Nanobody design against a Nitrospirota D-alanine ligase subunit

A phenylalanine on one of the target's helices marked the binding site, among nonpolar side chains and several charged ones. The target was the putative D-alanine-poly(phosphoribitol) ligase, subunit 2, from Nitrospirota, possibly a single domain of that modular protein, and the binder was a 117-residue nanobody. All structures and binding effects here were computed, and experiments would be needed to confirm them.

Target sequence: MRTAQETALAKHITEWVKRGRSTNGVDVPDFSEDTDLIAAGILDSRGFIEMMLEVEQQTGNRIDLNDIDPSEFTTIKGLCRCAMSQASPC

Starting nanobody: QVQLVESGGGLVQAGDSLRLSCAASGRTSRVLLMGWFRQAPGKERERVASILLILDKIDYADSVKGRFTISRDNAKRTLYLQMNTLKPEDTAVYYCAARYLSRYYYWGQGTQVTVSS

This is the structural model for those sequences.
């Protein structure tokens, strides 16, 4: 079951990604927290790392993706779930 | 932290090939992105090719697509850049770079590639 903090984080990160794309003037289809941002071409490698940095800043947790299926963290929902499950205090 | 040592540069003629190597040592387990950058005299350092390691996602600069190939050998902790059909405008110091989850890159000392006409 998803926590309220996890849901709020995912909403924030979704809006954060959308703001970044709007600023760059890119005309692309809307997306959701379930969209694979890499496969859909919404983020490149730099953008993905920037999103991970934003998640780390918002949670105060260090992100460790070792032993996690890559498909679980190429979506905002999955990345936020991974970040909220980390036990690394800020 | 990660340490990076480039090799394989040299003086070649236009049309030749070179293969650059980057030996990585030290703290390599949390590196998220590795890549090759280059800097020609009087120009800013630019990305040539990179791999986002956790996704095996490769990106190339438009100027090198189809000519350069990035690859790696995890067992040897080595990153490669195969440079085919070299042009004088490829002349630069080539740097291996690594990035953890931070905005900062760790750099090697660079290897000179000079392509004469």
């Amino acid at each position: 079951m998803r926590t309220a903090q996890e849901t709020a984080l995912a909403k924030h990160i979704t809006e954060w990604v959308k703001r970044g794309r709007s600023t760059n003037g890119v005309d692309v289809p809307d997306f959701s927290e379930d969209t694979d941002l890499i496969a859909a071409g919404i983020l490149d490698s730099r953008g993905f790392i920037e999103m991970m940095l934003e998640v780390e800043q918002q949670t105060g947790n260090r992100i460790d993706l070792n032993d996690i299926d890559p498909s679980e963290f190429t979506t905002i929902k999955g990345l936020c779930r991974c970040a909220m499950s980390q036990a690394s205090p800020c | 932290q990660v340490q990076l040592v480039e090799s394989g540069g040299g003086l070649v003629q236009a049309g030749d090939s070179l293969r650059l190597s980057c030996a990585a040592s030290g703290r390599t387990s949390r590196v998220l992105l590795m890549g090759w950058f280059r800097q020609a005299p009087g120009k800013e350092r630019e990305r040539v090719a990179s791999i986002l390691l956790i996704l095996d996602k490769i990106d190339y600069a438009d100027s090198v697509k189809g000519r350069f190939t990035i690859s790696r050998d995890n067992a040897k902790r080595t990153l490669y850049l195969q440079m085919n059909t070299l042009k004088p405008e490829d002349t630069a110091v080539y740097y291996c770079a690594a990035r953890y989850l931070s905005r900062y890159y760790y750099w090697g000392q660079g290897t000179q590639v000079t392509v004469s006409s």

Numbering ran sequentially along each chain, with no antibody scheme. Each step mutated the parent sequence, meaning the best nanobody so far, and was compared with it.

Step 1 combined I54F in CDR2 with L101G in CDR3. I54 had touched target F73, while L101 had rested on the target's helical residues M52, L53 and E56. Predicted binding was greatly reduced, and no reliable pose emerged. Glycine probably left that helical surface uncovered, although the two effects could not be separated here.

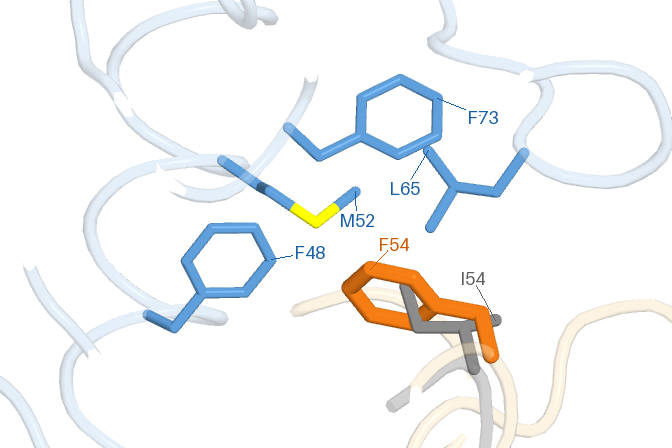
I54F, with the old side chain in gray, the new one in orange, and target F48, M52, L65 and F73 in blue. Here and below, any dashes link polar atoms that lie close in one sampled model; the text follows the consensus of the predictions, so the two can differ.

Step 2 made L55N, R99K and L101F. L55 had covered target I38, P70, F73 and T74; R99 had touched target I49 and formed a salt bridge with E50; and L101 had met target M52, L53 and E56. Computed binding went down. The variant had no dependable placement, and putting a polar amide on the largely nonpolar patch under L55 was one possible cause.

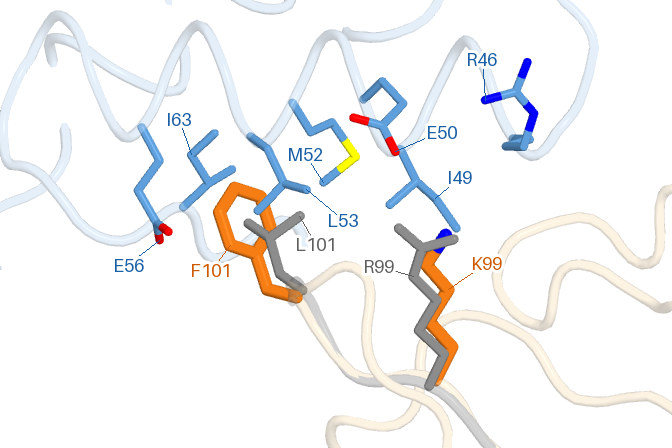
L101F and R99K, laid onto the parent's pose, near target I49, E50, M52, L53 and E56.

Step 3 tested R99Y alone, replacing the CDR3 arginine that met target I49 and E50. The result was a large predicted loss. With no trustworthy pose the cause was uncertain, but a neutral, rigid ring could not have kept the salt bridge and may have fitted poorly.

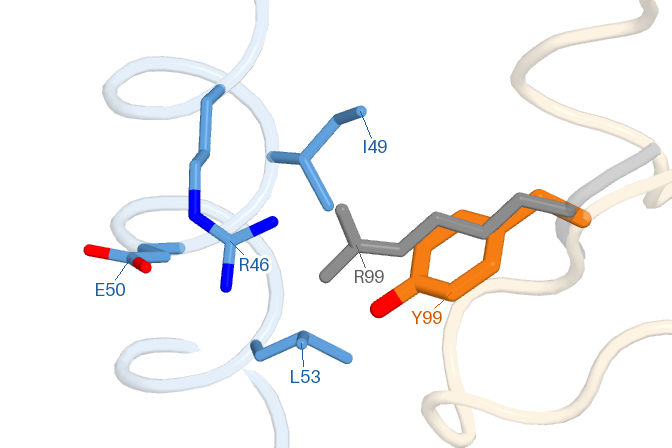
R99Y beside target R46, I49, E50 and L53.

Step 4 paired K57L with I58P in CDR2. K57 had leaned on target I38, whereas I58 had made no lasting target contact. The pair was expected to reduce affinity, and the binding geometry was unresolved. Proline removes a backbone hydrogen-bond donor and may have distorted this stretch of the nanobody.

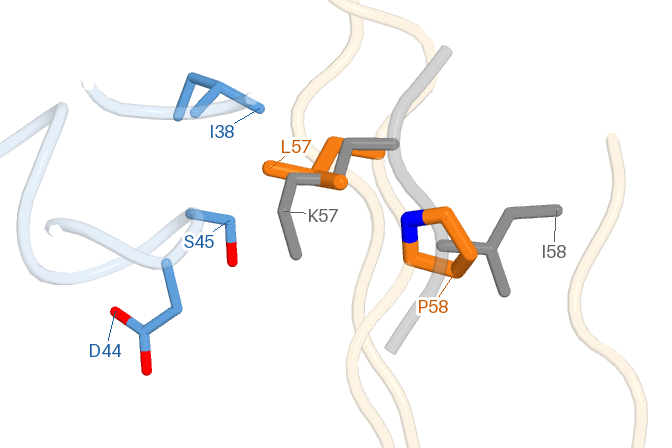
K57L and I58P with target I38, D44 and S45.

Step 5 introduced L101I where leucine had contacted target M52, L53 and E56. Predicted binding was improved, and the mutation joined the parent sequence. Isoleucine kept the same partners, while binder L32 gained contact with target I49 and binder R103 left target L53. Branching closer to the backbone may have seated CDR3 better on the helix without sacrificing nonpolar surface.

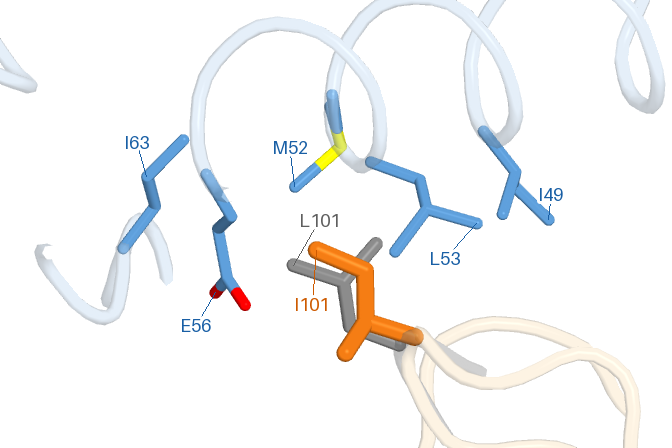
L101I against target I49, M52, L53, E56 and I63.

Step 6 tried I54F by itself, at the isoleucine touching target F73. Computed binding went down sharply. No convincing complex formed, suggesting that this parent did not readily accommodate the larger ring.

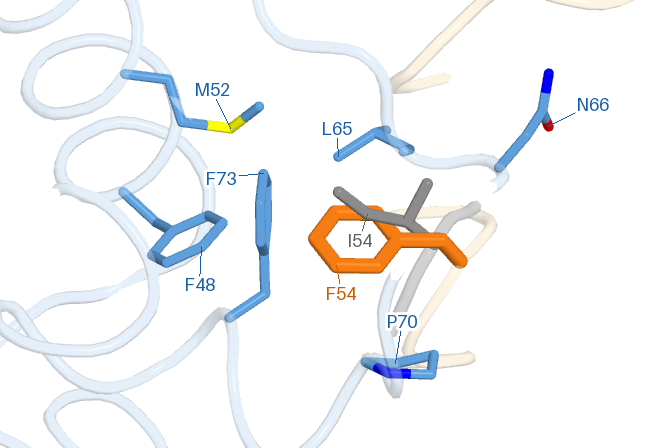
I54F among target F48, M52, L65, P70 and F73.

Step 7 brought together R30E and L33V in CDR1 and L52F in CDR2. R30 had formed a salt bridge with target D64, L33 had grazed target S45 and I49, and L52 had sat on target S45, F48 and I49. The set was expected to hurt binding badly, and it gave no reliable pose. Charge repulsion at target D64 and crowding around the new ring were both plausible reasons.

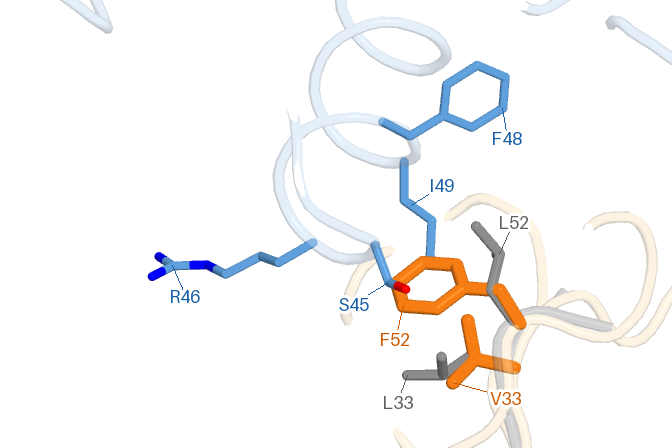
L52F and L33V, laid onto the parent's pose, with target S45, R46, F48 and I49.

Step 8 combined I54F with the reversion I101L. I54 had contacted target F73, and I101 target M52, L53 and E56. Predicted binding was reduced. The ring reached target L65 and P70 as well as F73, and leucine kept the helix contacts, but binder L32 lost target I49 and binder L55 lost target F73. The ring's wider reach seemed to come at the expense of neighbouring packing.

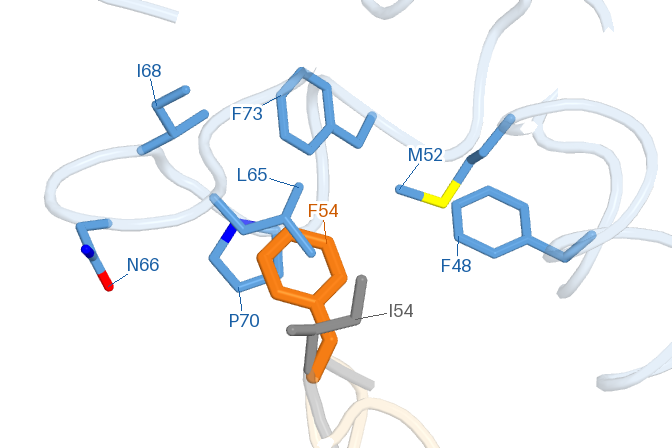
I54F near target F48, M52, L65, I68, P70 and F73.

Step 9 made I54L, exchanging the residue on target F73 for its isomer. This brought a predicted loss. Leucine still touched target F73, but binder L55 no longer did, so a change of shape at position 54 had probably disturbed its neighbour.

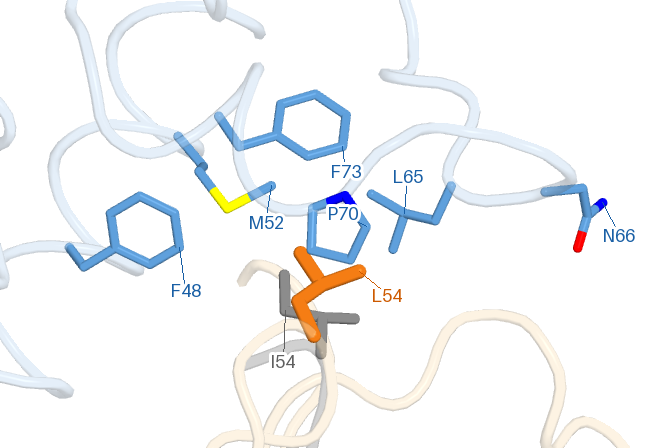
I54L with target F48, M52, L65, P70 and F73.

Step 10 applied R99S to the arginine that paired with target E50. Predicted binding was strongly reduced, leaving the nanobody without a well-defined position. Serine could not form the salt bridge, and apparently nothing in this parent made up for it.

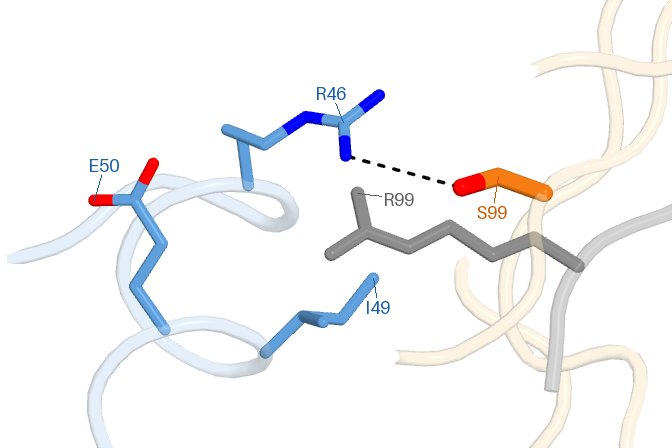
R99S near target R46, I49 and E50.

In step 11, L52N replaced the leucine lying on target S45, F48 and I49. Computed binding fell steeply. Although no dependable structure showed why, a polar amide was probably a poor match for the target's phenylalanine and isoleucine.

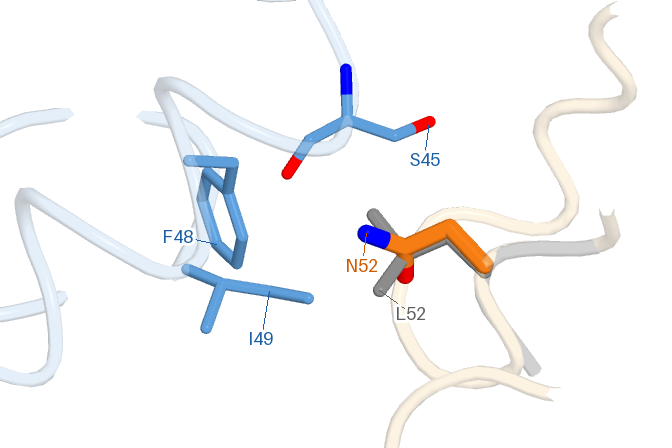
L52N, laid onto the parent's pose, beside target S45, F48 and I49.

Step 12 joined L33I to D59E. L33 had only brushed target S45 and I49, and D59 had hydrogen-bonded to target S45. A large predicted loss followed, with no settled pose. Glutamate's extra methylene may have spoiled the hydrogen bond, but the altered branching at binder position 33 could also have mattered.

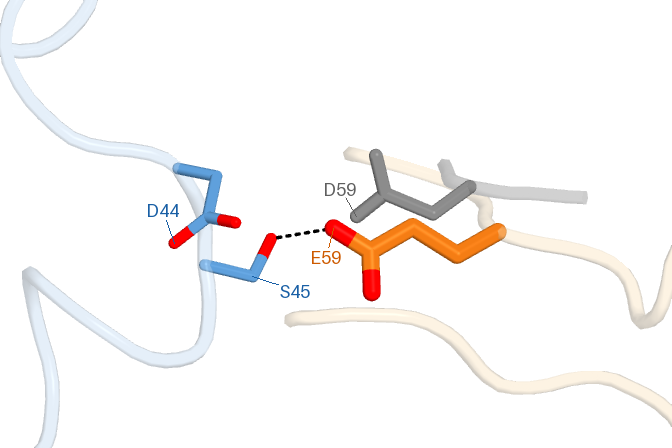
D59E next to target D44 and S45.

Step 13 combined K57H and R99S, changing the lysine on target I38 and the arginine paired with target E50. Together they were expected to enhance affinity, and both were carried forward. H57 stayed on target I38, while S99 and the backbone of binder S102 hydrogen-bonded to target R46. Binder L33 settled against target S45, and binder R103 traded its salt bridge with target E50 for contact with L53. Since R99S alone had been a large predicted loss, histidine apparently allowed CDR3 to engage target R46 in place of E50. The contacts did not explain how.

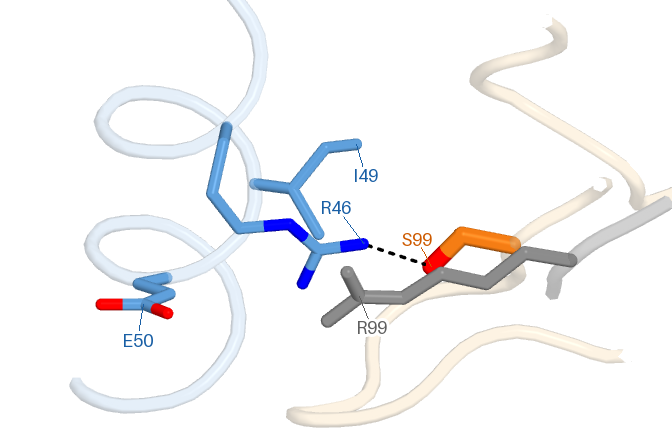
R99S with target R46, I49 and E50.

Step 14 made R27L, L55F and D59E. R27 had been near the similarly charged target R62, L55 had covered target P70, F73 and T74, and D59 had bonded to target S45. Predicted binding was greatly reduced, and the complex was poorly defined. Any relief of repulsion was presumably outweighed by the bulkier ring, the longer acid or both.

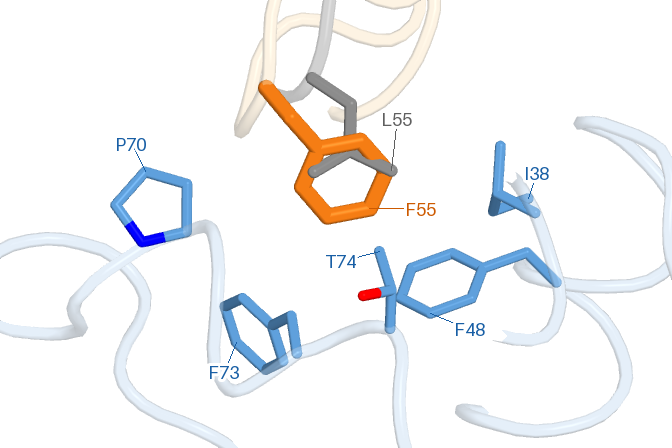
L55F among target I38, F48, P70, F73 and T74.

Step 15 combined L32V, S50T and I54F. In the parent sequence, L32 had touched target I49 and M52, S50 had lacked a stable target partner, and I54 had met target L65 and F73. Computed binding went up, and all three mutations were kept. F54 nestled against target F48, M52, I68 and F73, V32 retained only target I49, and T50 still made no lasting contact. Binder R30 gained a salt bridge with target E56 and contact with R62, while binder L33 left target S45. The smaller valine may have freed room at target M52 for a ring that had fared poorly before, though T50 or the mutations from step 13 could also have contributed.

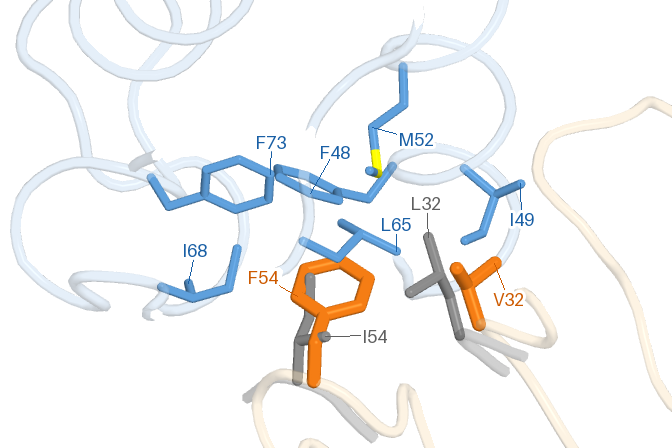
I54F and L32V with target F48, I49, M52, L65, I68 and F73.

Step 16 introduced F54I, H57Y and Y105D. F54 had contacted target F48, M52, I68 and F73, H57 had touched target I38, and Y105 had lain against target R46. The combination was expected to hurt severely, and no credible pose remained. Removing two aromatic contacts probably cost more than an aspartate near target R46 could return, although H57Y may have shared the blame.

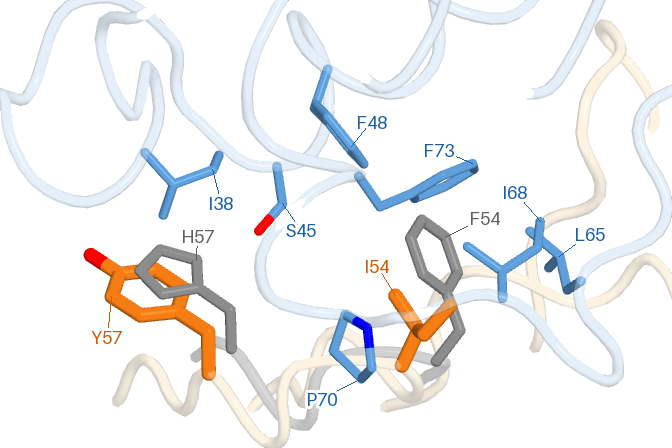
F54I and H57Y near target I38, S45, F48, I68 and F73.

The best design came from step 15 and carried L32V, S50T, I54F, K57H, R99S and L101I. Its predicted binding was greatly improved over the start, and its interface was modelled with confidence.

Final nanobody: QVQLVESGGGLVQAGDSLRLSCAASGRTSRVVLMGWFRQAPGKERERVATILLFLDHIDYADSVKGRFTISRDNAKRTLYLQMNTLKPEDTAVYYCAASYISRYYYWGQGTQVTVSS

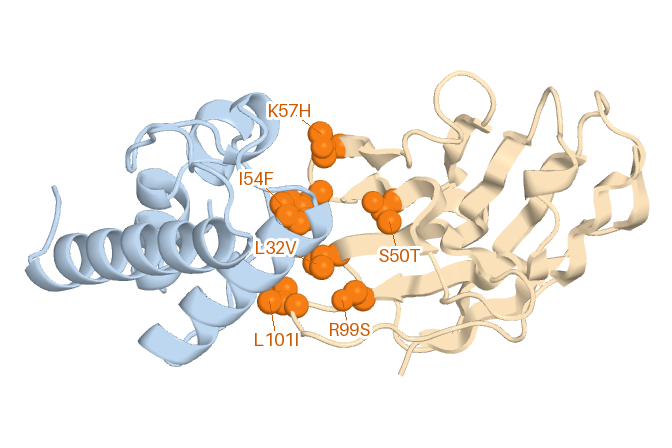
The whole final complex, with the target in pale blue, the binder in pale orange and the side chains that differ from the start as orange spheres.

Overall, the predictions favored closely fitted nonpolar cover for the target's helices. That meant binder I101 on target M52, L53 and E56; binder V32, L33 and L52 around target I49; and binder L55 on target P70 and T74. Phenylalanine at binder position 54 suited target F48, M52, I68 and F73, but was favored only in the design that also held V32, T50, H57 and S99.

Around that core, the predictions favored binder D59 hydrogen-bonding to target S45, binder R30 pairing with target E56, and binder S99, S102 and Y105 gathering at target R46. Serine at 99 was expected to help only alongside binder H57 on target I38. The clearest things to avoid were asparagine at binder position 52, leucine at 54, tyrosine at 99, and I54F or R99S without supporting changes. Glycine at 101, proline at 58, glutamate at 30 or 59, and replacements of L55 also accompanied predicted losses, but were tested only in combinations.